Scientist: The target is a four helix bundle protein from Saprospirales: MNPDSIERLKNRFKIWAVETIKFARNLPRDEEYMILRKQMIRSASGGAANYRAACRSKSDRDFINKLKIVEEEIDETMFWIEMIDMLRDEERYKNESVYREANELLSITIASIITTRKRLARLPS

The starting binder is a nanobody: EVQLVESGGGLVQAGGSLRLSCAASGSIANARFVGWYRQAPGKQRVVVASILDGGSPIYSNSVKGRFTISRDNAKNTVYLQMNSLKPEDTAVYYCWLYRKGLGSYWGQGTQVTVSS

The two are predicted to dock like this:
């Protein structure tokens, strides 16, 4: 990807993390939601921060390792959103903008890992 | 791959107690979340009780003070102690866990029936 596309994707992760924090702040204040809110904020922020770190990786191997962390943080964020819906006795998570964006960022992250692994596999040992 | 098998369900009179167990085929020590949900006939699945990997339990309002969730990482087992049971607790109870990077795993369920 060209440098402008990399900067746009870094921004996209940051915006997604902020929107996820806003979503979490609007949850009910009951203890169970406050616990899940804390977890969700941590994983979304971690996803954005680790993507930024991956963009400064030292090698393709380092890039893959950092992107695997990003993948895990995005998936965890999606899990907390799904759990919140089960607590609210609702099935709205598929329509939540932060969930849909997480799913797109997850797909991009997985594709980037696959592409980088293919490049490594073609290199002489 | 983790498989979850629930046991301990059955028929009990109101005010009674049951202890559910969930045996996992793999380690639960690194699960981000383990818990129980239930589904009554014609109703949606709802969370009953859960434990995060830091040991923080979460209970639905309908079971707080009556149910206690615990886990034994050495035995790869999650427990739900259900006291002061009510007819409204009648449901199929499912074990559920989430492992970071690997996803969610669900059991087949165990029936709990509380008669008045």
């Amino acid at each position: 990807m060209n440098p402008d596309s990399i900067e746009r994707l870094k921004n996209r992760f940051k915006i997604w993390a902020v929107e996820t924090i806003k979503f979490a702040r609007n949850l009910p204040r009951d203890e169970e939601y406050m616990i899940l809110r804390k977890q969700m904020i941590r994983s979304a922020s971690g996803g954005a921060a680790n993507y930024r770190a991956a963009c400064r990786s030292k090698s393709d191997r380092d890039f893959i390792n950092k992107l695997k962390i990003v993948e895990e943080e995005i998936d965890e964020t999606m899990f907390w959103i799904e759990m919140i819906d089960m607590l609210r006795d609702e099935e709205r998570y598929k329509n939540e903008s932060v969930y849909r964006e997480a799913n797109e960022l997850l797909s991009i992250t997985i594709a980037s890992i696959i592409t980088t692994r293919k490049r490594l596999a073609r290199l002489p040992s | 791959e983790v498989q979850l098998v629930e046991s301990g369900g059955g028929l009990v009179q109101a005010g009674g107690s049951l202890r559910l167990s969930c045996a996992a085929s793999g380690s639960i020590a690194n699960a981000r979340f383990v818990g129980w949900y239930r589904q009554a006939p014609g109703k949606q699945r709802v969370v009953v009780a859960s434990i995060l990997d830091g040991g923080s339990p979460i209970y639905s309002n309908s079971v707080k003070g009556r149910f206690t969730i615990s886990r034994d990482n050495a035995k790869n087992t999650v427990y739900l102690q259900m006291n002061s049971l009510k007819p409204e607790d009648t449901a199929v109870y499912y074990c559920w866990l989430y492992r970071k990077g690997l996803g969610s795993y669900w059991g087949q369920g165990t029936q709990v029936t509380v008669s008045s």

Where do they meet?

Colleague: On a mostly helical surface. The target offers hydrophobic I35, L36, F79, W80, M83 and M86, polar Q39, basic R42, and acidic residues including E32, E72, D75 and E76. Numbering is sequential along each chain, without an antibody scheme. All structures here, and all verdicts on binding, are computed rather than measured.

Scientist: The first step makes R32→K and F33→V in the binder's CDR1, and K100→R in CDR3. R32 hydrogen-bonds to the target's Q39 and pairs with E76, close to the like-charged R42. F33 rests on F79 and M83, while K100 touches E72 and forms salt bridges with E73 and E76. What happens?

Colleague: This is a better predicted binder and becomes the working design. K32 keeps the arginine's contacts and adds the target's W80, and V33 touches F79 and W80. R100 retains E76 but loses E72 and E73 and lies near R42. Smaller CDR1 side chains may fit better around W80, though no substitution can be credited alone.

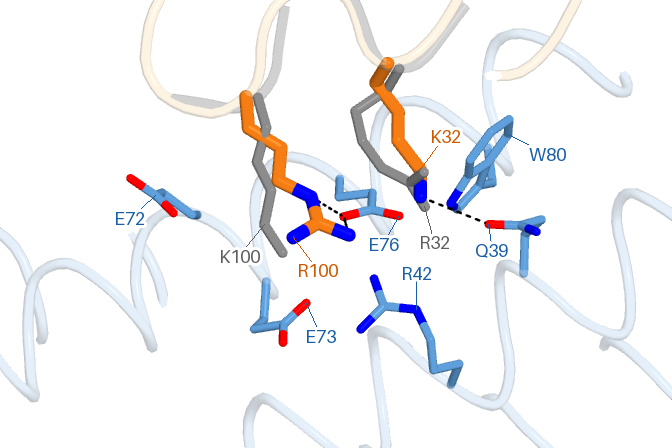
R32→K and K100→R near the target's Q39, R42, E76 and W80, with old side chains gray, new ones orange and target residues blue. Each close-up shows one of several predicted models, with close polar atoms joined by dashes; a bond that most other predictions lack is treated as absent in the text.

Scientist: What about Y98→N in CDR3? The tyrosine hydrogen-bonds to the target's D75 and the backbone of E76, and lies against E76 and F79.

Colleague: Predicted binding is far poorer, and the nanobody cannot be placed reliably. Asparagine can hydrogen-bond, but probably lacks the reach and surface to replace the ring.

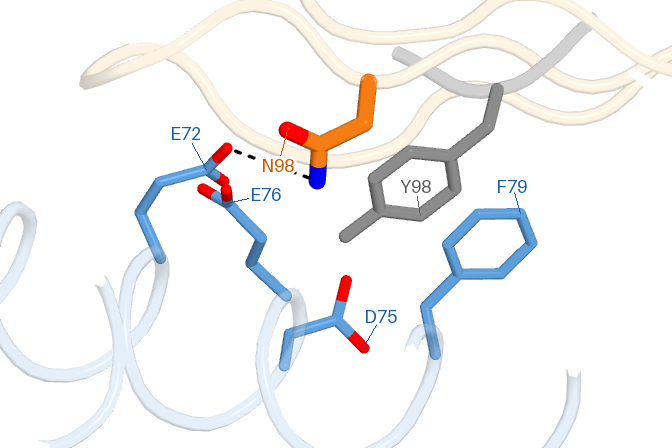
Y98→N beside the target's D75, E76 and F79.

Scientist: And P57→L in CDR2, where the proline only grazes the target's I35?

Colleague: That gives a far better predicted binder, so L57 is carried forward. Leucine also just grazes I35, so its own contacts don't explain the gain. Elsewhere, the binder's S56 meets I35, and framework V47 loses the target's M83 but gains a backbone-to-backbone hydrogen bond with M86. Removing proline's constraint may let the nanobody settle differently.

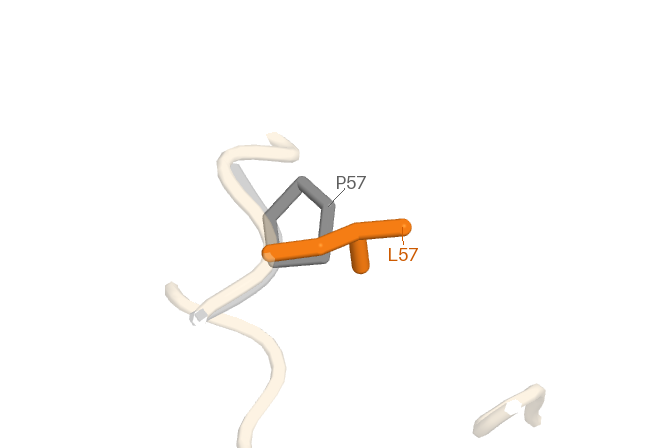
P57→L, with no target residue close enough to be drawn.

Scientist: Next come W96→V and L102→S in CDR3. W96 leans on the target's F79 and M83, while L102 has no lasting contact.

Colleague: The result is a better predicted binder, and both join the working design. Neither new residue touches the target consistently, but the binder's V47 regains M83. Less bulk may let the framework sit closer, although the two effects can't be separated.

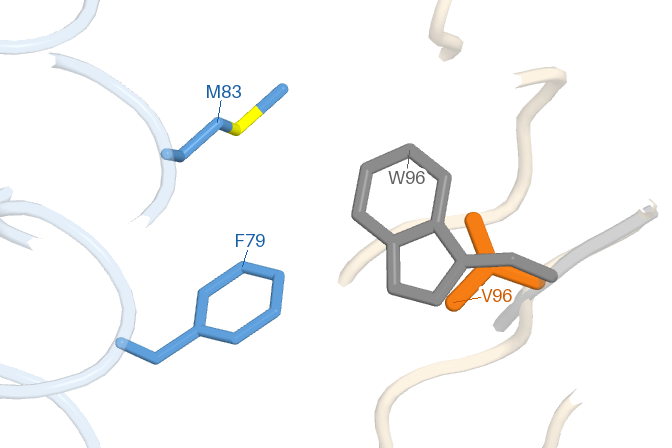
W96→V with the target's F79 and M83.

Scientist: How do V33→T and Y98→H fare? V33 touches the target's F79 and W80, and Y98 has its hydrogen bonds and ring contacts.

Colleague: They make a far poorer predicted binder. T33 keeps valine's partners, whereas H98 holds only F79. The lost hydrogen bonds are a likely cause, though threonine's polarity beside aromatic rings could contribute.

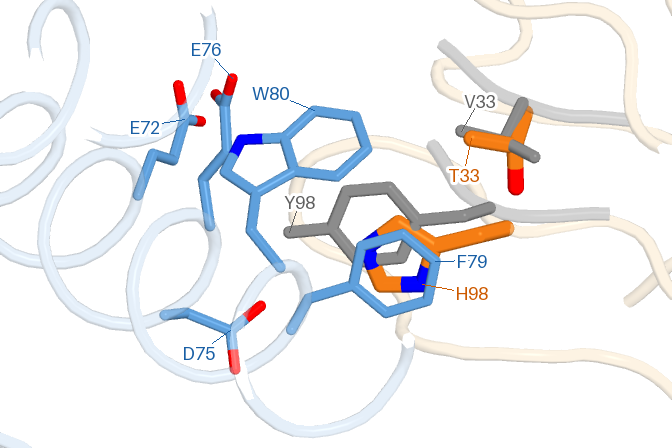
Y98→H and V33→T near the target's D75, E76, F79 and W80.

Scientist: Take K32→R, Y98→R and S102→L. K32 engages the target's Q39, E76 and W80, Y98 spans D75, E76 and F79, and S102 has no regular partner.

Colleague: Predicted binding falls sharply. R98 forms a salt bridge with D75 and touches F79, and L102 reaches E71, E72 and D75. However, R32 loses Q39 and W80, and the binder's R100 loses its bridge to E76. The new contacts apparently don't compensate, but the blame can't be assigned to one substitution.

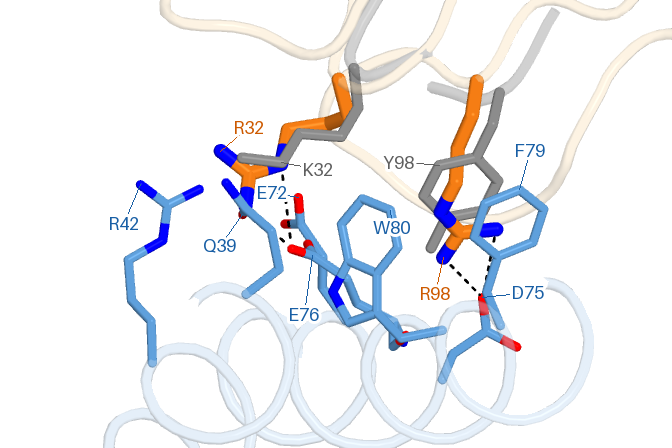
K32→R and Y98→R among the target's Q39, R42, D75, E76, F79 and W80.

Scientist: What if Y98→D alone replaces the ring that meets the target's D75, E76 and F79?

Colleague: It is a far poorer predicted binder, with no dependable binding arrangement. Aspartate removes the ring and brings negative charge to an acidic patch, which probably repels it.

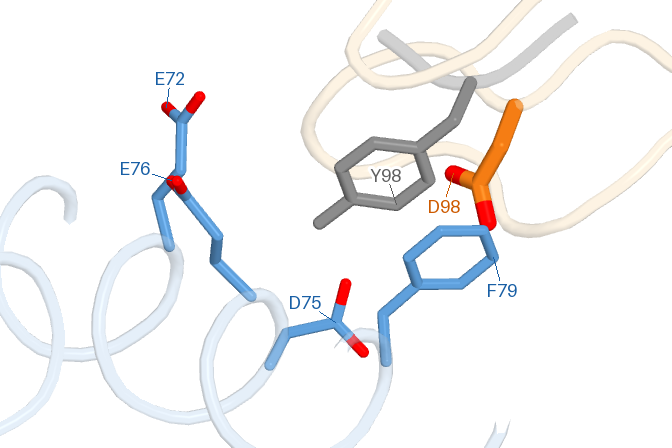
Y98→D beside the target's E72, D75, E76 and F79.

Scientist: Another step combines Y98→N, G101→K and S104→M in CDR3. Alongside the tyrosine's contacts, G101 brushes the target's E72 and S104 brushes F79.

Colleague: Again the predicted binding is far poorer, and the complex is too uncertain to read. Y98→N does that alone, so we learn only that the other two fail to rescue it.

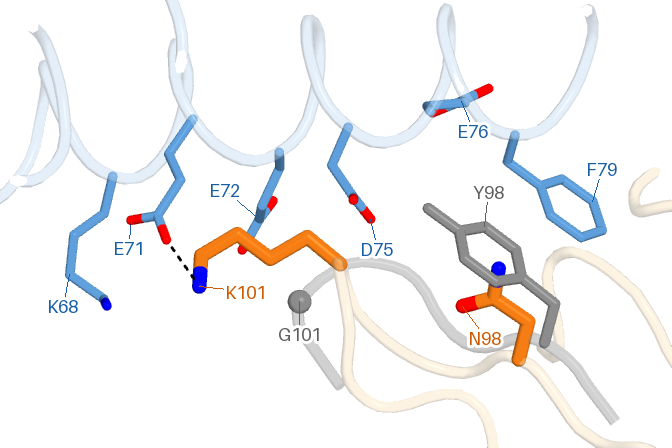
Y98→N and G101→K near the target's K68, E71, E72, D75, E76 and F79.

Scientist: And Y98→W, putting a larger ring where tyrosine hydrogen-bonds to the target's D75 and E76 and covers F79?

Colleague: A poorer predicted binder, though the drop is milder than with asparagine or aspartate. Tryptophan touches all those residues but makes neither hydrogen bond. Aromatic surface seems to do part of the job.

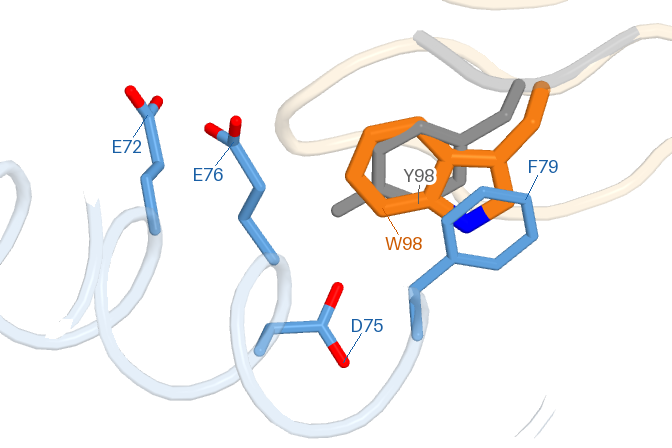
Y98→W with the target's D75, E76 and F79.

Scientist: Consider I58→V with Y98→F. I58, in CDR2, sits against the target's E32, I35 and L36, and Y98 against D75, E76 and F79.

Colleague: The pair is a far poorer predicted binder. V58 no longer reaches L36, and F98, lacking the hydroxyl, stays against the same residues without the hydrogen bonds. Both losses may matter, so this doesn't isolate the hydroxyl's value.

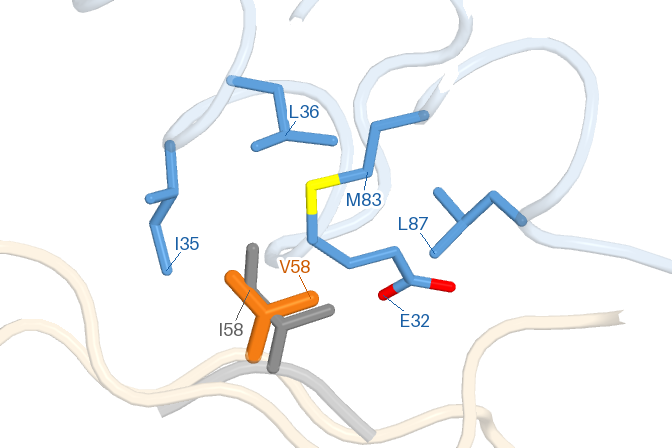
I58→V near the target's E32, I35 and L36.

Scientist: What does Y98→K do in place of the tyrosine's contacts with the target's D75, E76 and F79?

Colleague: It leaves a far poorer predicted binder. K98 pairs with D75 and touches F79, but the binder's K32 loses W80 and R100 loses its bridge to E76. Opposite charge seems insufficient, perhaps because a flexible chain can't brace the site as tyrosine does.

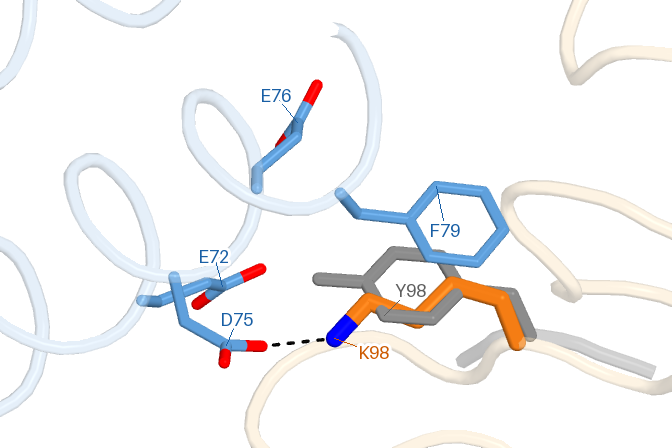
Y98→K beside the target's D75, E76 and F79.

Scientist: And S56→T in CDR2, where serine touches the target's I35?

Colleague: Predicted binding is essentially unchanged, and the working design keeps serine. Threonine also touches I35, its extra methyl group apparently tolerated without benefit.

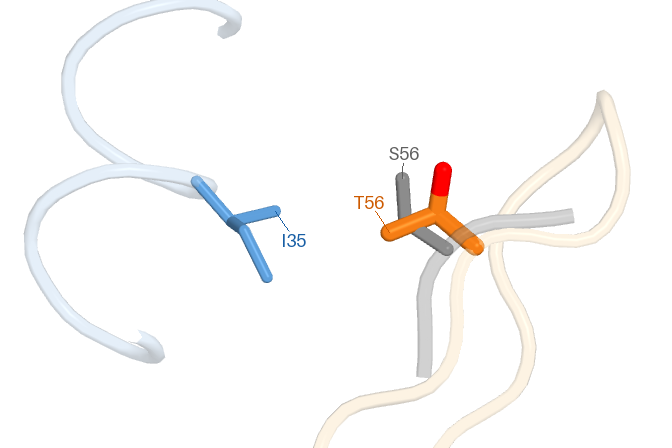
S56→T next to the target's I35.

Scientist: Now V33→F and I58→M. V33 meets the target's F79 and W80, and I58 meets E32, I35 and L36.

Colleague: Together they give a far poorer predicted binder. Both positions keep their partners, F33 adds M83, and the binder's R100 gains E72 and E73. But V47 loses M86, including the backbone hydrogen bond, and L52 loses Q39. Either new side chain might be shifting the nanobody out of position.

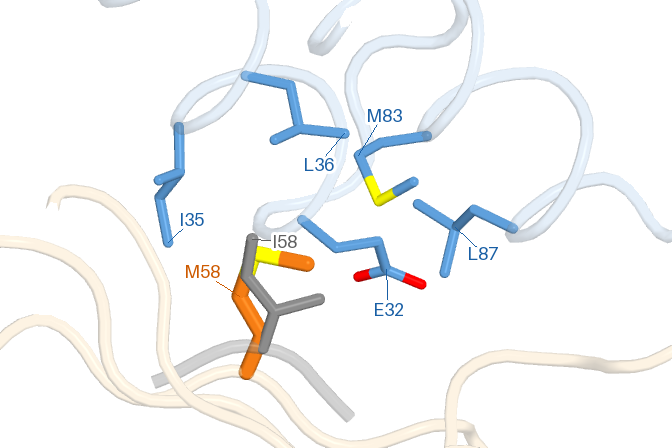
I58→M near the target's E32, I35 and L36.

Scientist: What about K32→R, Y59→Q and Y98→L? K32 contacts the target's Q39, E76 and W80, Y59 in CDR2 skims E32, and Y98 holds D75, E76 and F79.

Colleague: Binding is predicted to be far poorer. R32 keeps E76 but loses Q39 and W80, Q59 still skims E32, and L98 retains only F79. The binder's S104 gains F79, while R100 loses its bridge to E76. Losing the tyrosine plausibly explains much of this, though the substitutions come together.

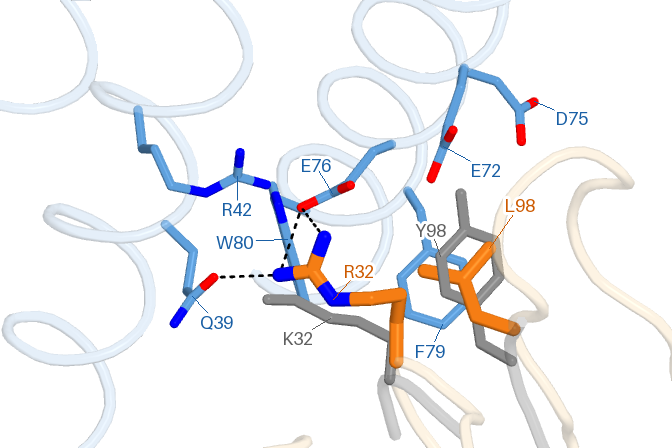
K32→R and Y98→L among the target's Q39, R42, D75, E76, F79 and W80.

Scientist: And V33→L alone, at the position touching the target's F79 and W80?

Colleague: It is about as good a predicted binder, so valine stays. L33 adds M83, while the binder's V46 loses D89. There seems to be room for a slightly larger aliphatic side chain, without a clear gain.

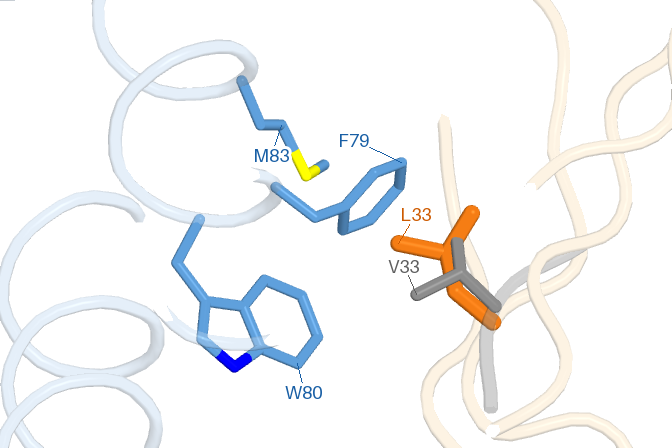
V33→L with the target's F79, W80 and M83.

Scientist: Which design comes out best overall?

Colleague: The one carrying R32→K, F33→V, P57→L, W96→V, K100→R and L102→S, a far better predicted binder than the start, with a confidently modelled interface: EVQLVESGGGLVQAGGSLRLSCAASGSIANAKVVGWYRQAPGKQRVVVASILDGGSLIYSNSVKGRFTISRDNAKNTVYLQMNSLKPEDTAVYYCVLYRRGSGSYWGQGTQVTVSS

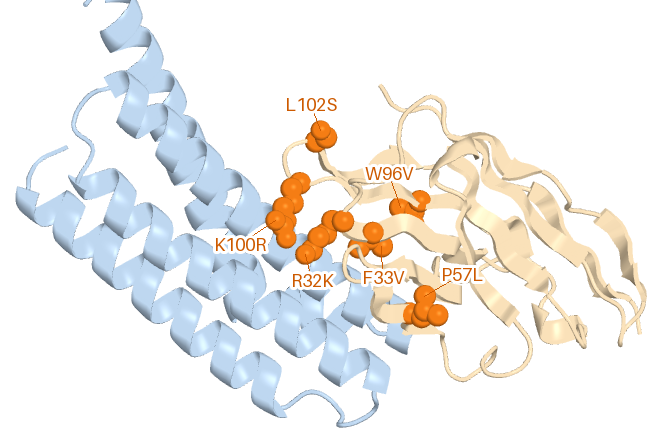
The final complex, with the target pale blue, the binder pale orange and side chains that differ from the start as orange spheres.

Scientist: So what does this target want from a binder?

Colleague: The predictions favor tyrosine at binder position 98, offering both a ring for the target's F79 and hydrogen bonds to D75 and the E76 backbone. Around it, they favor positive K32 and R100 facing E76, and valine or leucine at 33 against F79 and W80. In CDR2, they favor leucine over proline at 57, accept serine or threonine at 56, and keep L52 against Q39 and W80 and I58 against I35 and L36. The framework completes the modelled interface, with Y37 and V47 on the target's M86 and K64 paired with E32. Smaller residues at 96 and 102 are favored as a pair. The predictions argue against replacing Y98, even with a charge that complements D75, and against adding contacts at the cost of V47's backbone hydrogen bond to M86.